Tuning a minibinder against a bacterial TrmH methyltransferase

The target is a bacterial RNA methyltransferase of the TrmH family. Its binding site centers on a strand running from L58 to F61, with nearby loops and a helix carrying A66, G69 and S70. All structures and binding effects here are computed, not measured.

Target sequence: MSRESGYLGIGVYNGKRTHNFGAIIRTARVFGADFVFSVGHRNPQEQSSIGAELTLPLFHFETIEAFIGSIPVNAQLVCVELATQAQDIRSYAHPSRAVYLLGPEDGALPSSILRRHDTLLLPGAHPLNLAMAATVVLYDRWFKGPQPLP

Starting binder, 92 residues: SSDGVEVSVSIKKSEKGGKKSITVAIKLKEGDVELNMDFNFLQDKDKDKDKFRVIEVITSEKGPLTPEIKELQNKIMSMKDADSLLKYLESL

Backbone model:
Amino acid sequence: MSRESGYLGIGVYNGKRTHNFGAIIRTARVFGADFVFSVGHRNPQEQSSIGAELTLPLFHFETIEAFIGSIPVNAQLVCVELATQAQDIRSYAHPSRAVYLLGPEDGALPSSILRRHDTLLLPGAHPLNLAMAATVVLYDRWFKGPQPLP
Amino acid sequence: SSDGVEVSVSIKKSEKGGKKSITVAIKLKEGDVELNMDFNFLQDKDKDKDKFRVIEVITSEKGPLTPEIKELQNKIMSMKDADSLLKYLESL
Repeated sequence: MSRESGYLGIGVYNGKRTHNFGAIIRTARVFGADFVFSVGHRNPQEQSSIGAELTLPLFHFETIEAFIGSIPVNAQLVCVELATQAQDIRSYAHPSRAVYLLGPEDGALPSSILRRHDTLLLPGAHPLNLAMAATVVLYDRWFKGPQPLP
Repeated sequence: SSDGVEVSVSIKKSEKGGKKSITVAIKLKEGDVELNMDFNFLQDKDKDKDKFRVIEVITSEKGPLTPEIKELQNKIMSMKDADSLLKYLESL
């Protein structure tokens, strides 16, 4: 039995590719996330349909300020940048209550957010697509934490 | 709350293809600052309780959010089913 209830969210900032968001929702369900979110861009038809089928709540925030304001004080925001030097995920100790925000493939998270929060780098010769990055982050978190017995 | 945050709630029930849903639209307003939260709930397929679980929440805002609105936002967005949300809103 976990001593504390978990809190695990994952989402994207200004993601414009609808099929990536659907894949993120599916991988979030695989690794036991409590919710998925988007900041900025939204595709309501795909989001609602996939969430209903996978029993996973979806949140949409118009601005990053609204998103930040929604994070509980006892949860930590962890940023993931696909092409920027940051803390290597391989040695990262994930917070027990975490919300992961993925930066867009063709842009960056706001620098003010990156300076105030842990930022992970997924090492590799080339940047991963968003859904693959989400899967790597969630698997790494699962691997390093308490795991349900098969 | 008595803090001058105005709370408006609109509820719409619908049925499409045999599936029941509830939309709860919440507006928090303090002066020129607004936060809108549209909750979409779907009937749980577990038929023994008639529960409506959250499937989507959409937010939009006008102006910089105040601490009072952020506190209400945090509490409102922690609700995972329609009964819990509506009971909390009635307590305001």

The binder pairs its fourth strand with the target's strand through backbone hydrogen bonds and rests its first helix alongside. Each mutant is compared with the parent sequence, the best design so far. Residues belong to the binder unless marked as the target's.

1. Could E56→Q + T59→H weaken the interaction? Result: Yes, it is predicted to. In the parent sequence, E56 forms a salt bridge with target R42, and T59 lies against target F61. Glutamine removes the charge and histidine adds bulk, but the mutant has no reliable pose to show which matters.

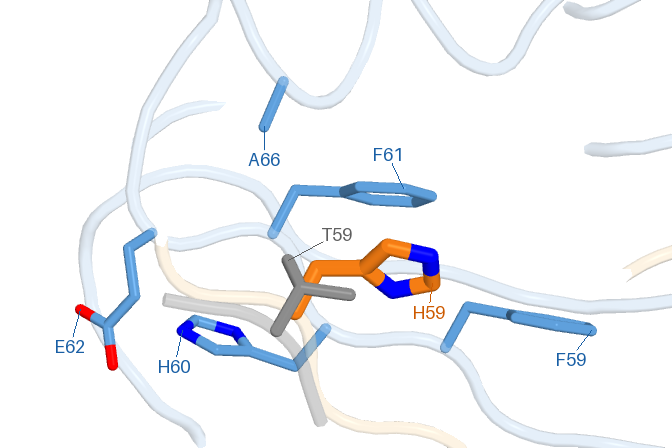
T59→H near target F59, H60 and F61, with the old side chain gray, the new one orange and target residues blue. Dashes in these pictures mark polar contacts in a single prediction; the description keeps to bonds found in a majority of the models.

2. Does E56→D + Q73→N increase binding, decrease it or leave it unchanged? Result: Predicted binding decreases sharply. Both side chains lose one carbon, which may leave position 56 short of target R42 and S48, and helix position 73 short of target S70. No dependable pose emerges to confirm this.

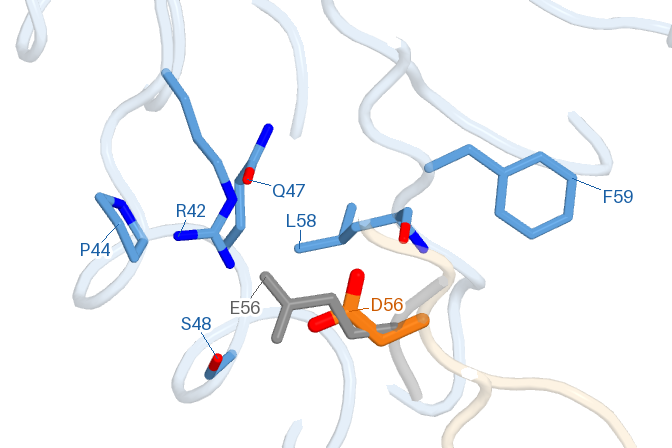
E56→D beside target R42, S48 and L58.

3. Does G4→K + V54→S + Q73→A give better affinity than the parent sequence? Result: No, predicted affinity is far poorer. G4, in a loop, has no lasting target contact, but V54 touches target P57 and Q73 touches target S70. Trimming both plausibly costs packing, though the mutant's placement is uncertain.

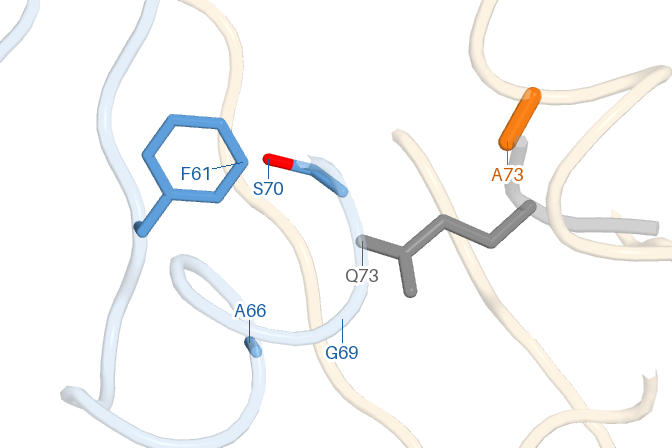
Q73→A near target A66, G69 and S70.

4. Could S60→T + E61→L + Q73→H weaken the interaction? Result: Yes, the predicted loss is large. At the end of the strand, S60 meets target E62, while E61 hydrogen-bonds to target E62 and T63. Leucine has no polar side chain to offer there, but with three substitutions and no trustworthy pose, the cause stays open.

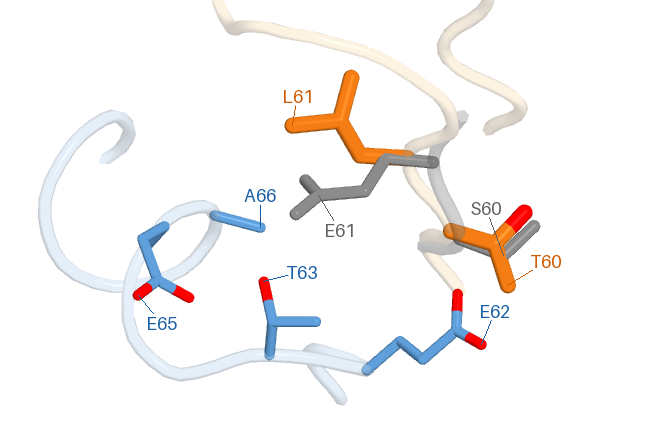
S60→T + E61→L, laid onto the parent sequence's pose, near target E62, T63 and E65.

5. Which way does E56→D + I58→M move binding? Result: Steeply down, in the prediction. E56 and I58 both contact target R42, and I58 also lies on target H60. A shorter acid and a more flexible neighbor may loosen this patch, although again the binder cannot be placed with confidence.

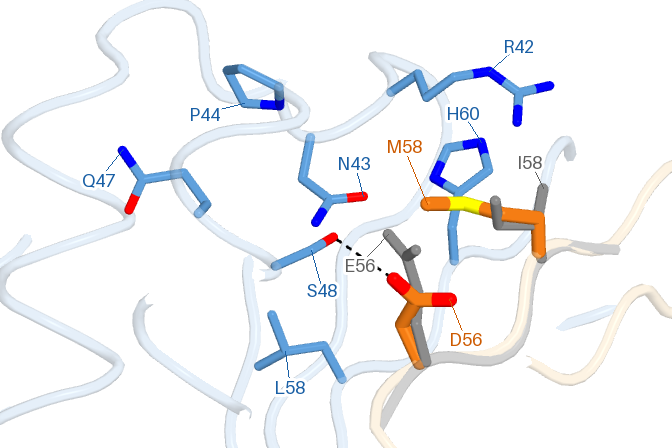
E56→D + I58→M around target R42, S48 and H60.

6. Does I55→F + N74→Y improve affinity? Result: No, modelled affinity is poorer. F55 keeps the backbone bond to target L58. On the helix, Y74 leans on target P72 but gives up N74's hydrogen bond to the backbone of target S70. R53 also loses touch with target T55. The new packing apparently fails to repay these losses.

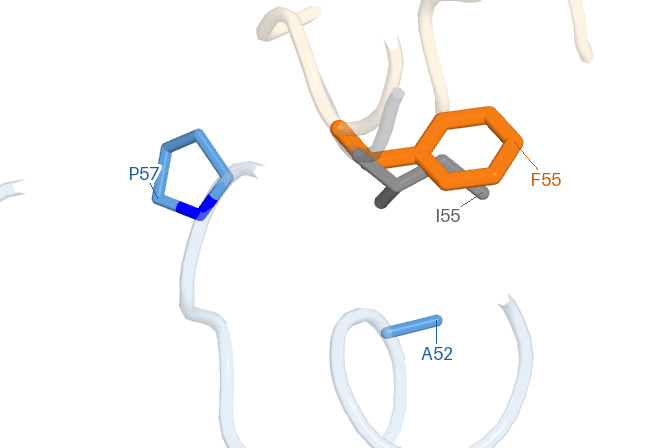
I55→F near target A52 and P57.

7. Could I58→Y + K80→R weaken the interaction? Result: Unlikely; it should strengthen it greatly. Y58 lies against target H60, giving up isoleucine's contact with target R42. Loop residue R80 reaches target F59, where lysine had no steady partner, and E56 gains a hydrogen bond to target H60. Aromatic rings and arginine's flat tip both pack well against rings, so either substitution could be responsible. This mutant becomes the parent sequence.

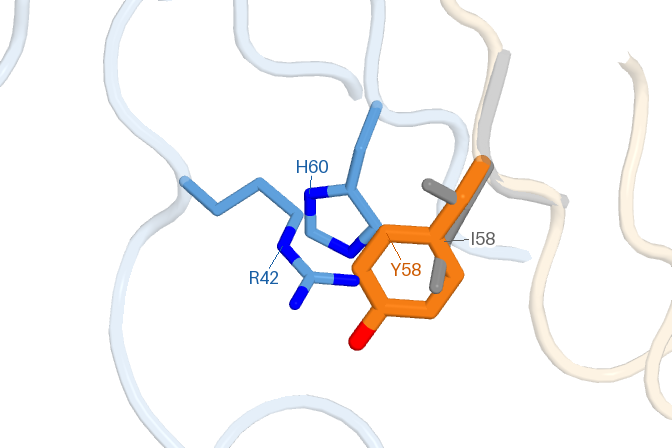
I58→Y beside target R42 and H60.

8. What does Y58→I + E61→P + R80→K do to binding? Result: Computed binding falls sharply. Both recent substitutions are undone, and the R80 contact and E56's bond to target H60 disappear. P61 touches target T63 and A66 but loses glutamate's hydrogen bonds, and proline has no backbone NH to donate. Its share of the loss cannot be separated from the reversions.

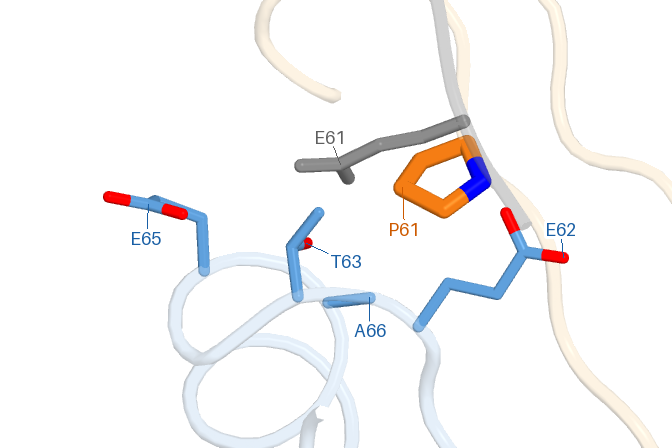
E61→P near target E62, T63 and A66.

9. Does Y58→F + N74→Q offer better affinity? Result: Yes, predicted affinity is better. F58 keeps a ring on target H60 and also touches target R42, so the hydroxyl seems dispensable. Q74 trades asparagine's bond to target S70 for hydrogen bonds to the backbone of target G69 and I71, and packs against target S70 and I71. The longer amide appears to suit this helix end. Both substitutions carry forward.

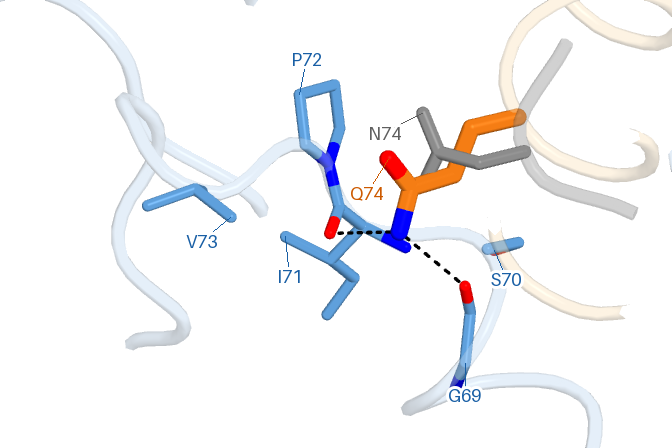
N74→Q beside target G69, S70 and I71.

10. Could R53→K + T59→I + M77→I weaken the interaction? Result: Unlikely; it is expected to strengthen it. I59 retains the backbone pairing and covers target F59 as well as F61, while I77 keeps target F59 and swaps target F61 for S70. K53 drops arginine's contacts, and E61 loses its backbone bond to target E62. Better nonpolar cover of the phenylalanines may outweigh those losses. All three substitutions join the parent sequence.

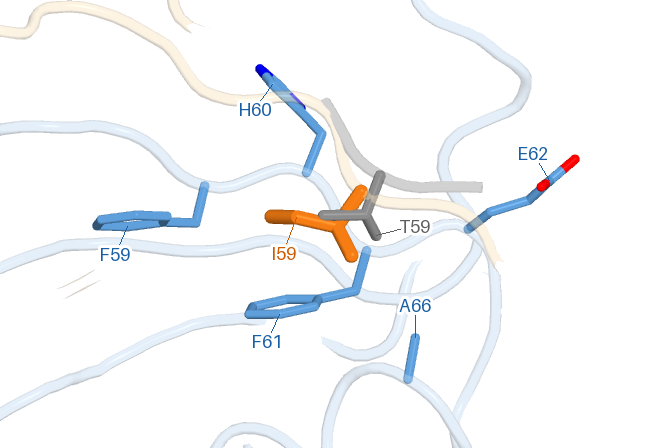
T59→I beside target F59, H60 and F61.

11. Does D3→L + P64→E + K75→E raise binding, lower it or neither? Result: Neither; predicted binding is about the same. These two loop positions and one helix position make no steady target contact before or after, which probably explains their tolerance. The parent sequence stays.

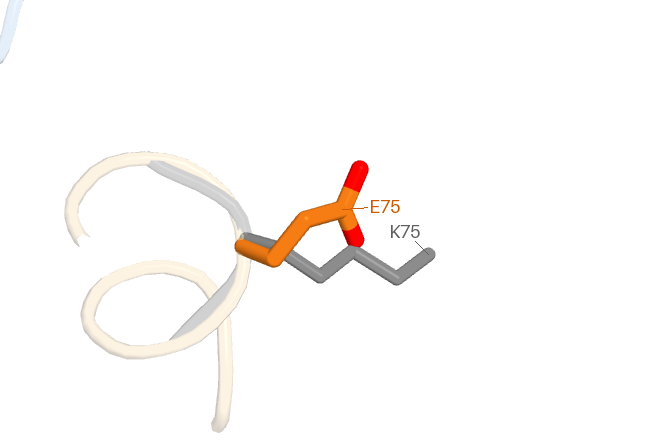
K75→E, with no target residue close enough to draw.

12. Does S8→E + P64→E yield better affinity? Result: No, computed affinity is about equal. Position 8, on the first strand, and position 64 stay off the interface. E61 no longer sits close to the like charge of target E62, but that brings no clear benefit, and neither substitution is kept.

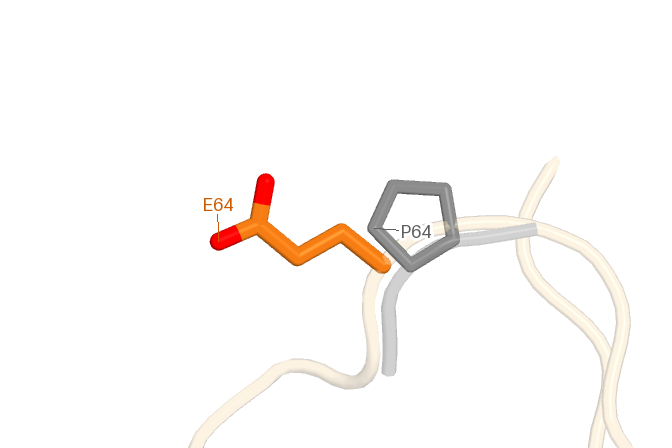
P64→E, with no target residue near enough to show.

13. Could E56→Q + I59→Q weaken the interaction? Result: Yes, it likely weakens it greatly. Q56 exchanges the bond to target H60 for one to the backbone of target E46. Q59 keeps the strand pairing and target F61 but loses target F59, and K70, Q74 and R80 each shed a contact. A polar amide is plausibly a poor partner for these phenylalanines.

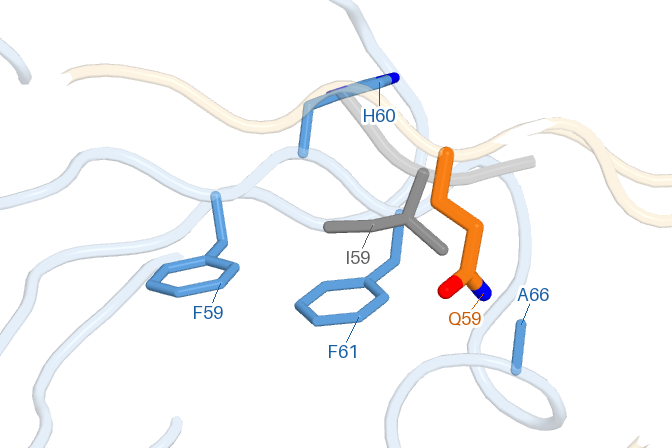
I59→Q near target F59 and F61.

14. How does L42→D + V57→F affect binding? Result: It decreases markedly in the model, leaving no reliable pose. L42, on the third strand, only grazes target A52, whereas V57 bonds to the backbone of target L58 and H60 and packs against target F59. A ring may crowd that central spot, or aspartate may destabilize the binder's own sheet.

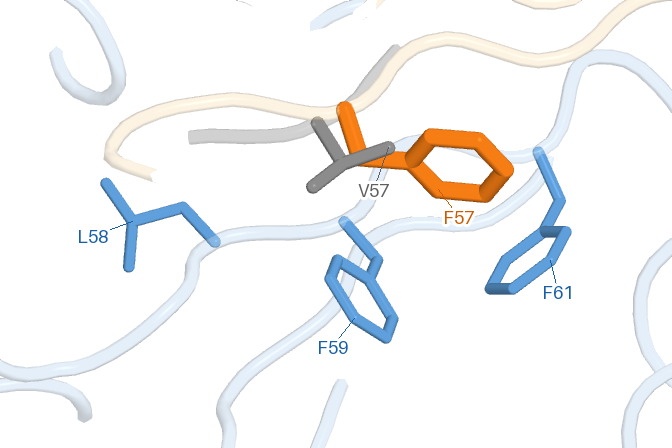
V57→F near target L58, F59 and F61.

15. Does E56→D + I59→L + E61→L bring better affinity? Result: No, expected affinity is poorer. D56 loses the bond to target H60, L59 loses target F59, and L61 trades its hydrogen bond to target T63 for contact with target A66. The binder shifts, and although L65 gains a contact, Q73 and Q74 lose some. Side-chain shape may matter at 59, beyond being nonpolar.

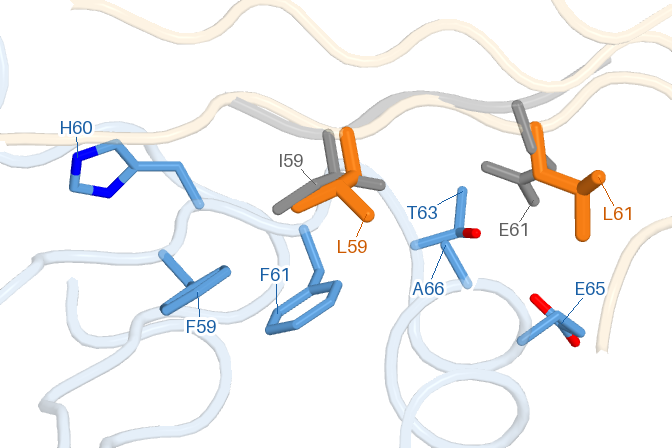
I59→L + E61→L near target F59, F61, T63 and A66.

16. Could E56→I + Q73→M weaken the interaction? Result: Unlikely; it should stay similar. I56 still touches target L58 without bonding to target H60. M73 loses the hydrogen bond to target A66's backbone but packs against target G69 and S70. Neither polar bond appears essential here, perhaps because nonpolar packing compensates. The parent sequence stands.

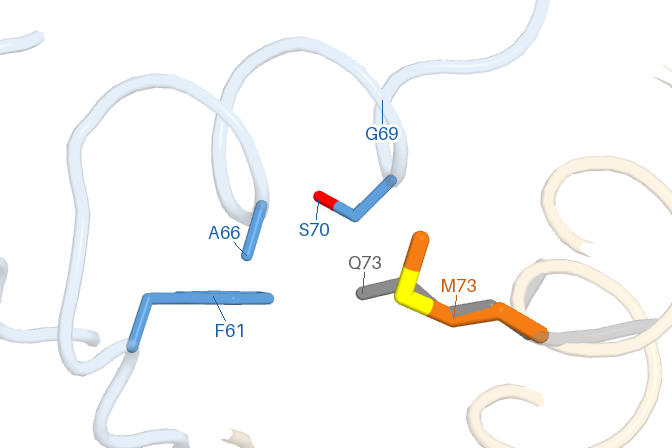
Q73→M near target A66, G69 and S70.

The best design is mutant 10, which differs from the start by R53→K + I58→F + T59→I + N74→Q + M77→I + K80→R. It is predicted to bind far better, with a confidently modelled interface.

Final binder: SSDGVEVSVSIKKSEKGGKKSITVAIKLKEGDVELNMDFNFLQDKDKDKDKFKVIEVFISEKGPLTPEIKELQQKIISMRDADSLLKYLESL

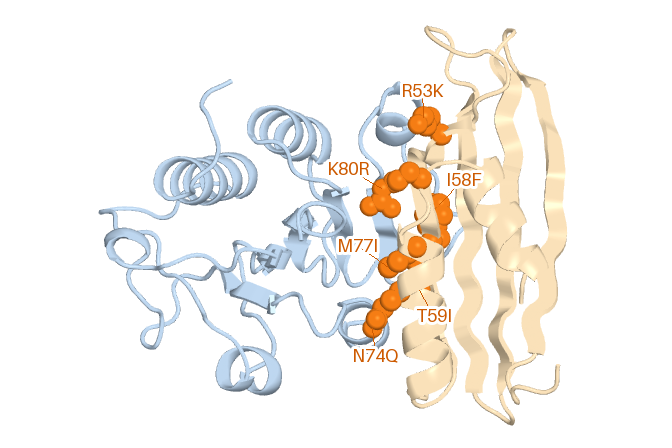
The final complex, with the target pale blue, the binder pale orange and the changed side chains as orange spheres.

So what does this target want? Substitutions were tested in groups, so single-position preferences are inferences. The predictions favor an intact strand, with binder positions 55, 57 and 59 pairing with the backbone of target L58, H60 and E62. They favor an aromatic ring at 58 against target H60, and branched nonpolar side chains at 57, 59 and 77 around target F59 and F61. Around that core, they favor valine at 54 and arginine at 80 by target P57, glutamine at 74 reaching the backbone of target G69 and I71, and glutamate at 61 bonding to target T63.

Position 56 appears to accept glutamate or isoleucine, and 73 glutamine or methionine, while changes away from the interface bring little. The predictions argue against aspartate or glutamine at 56, large rings at 57 or 74, glutamine, histidine or leucine at 59, leucine or proline at 61, and short side chains at 73.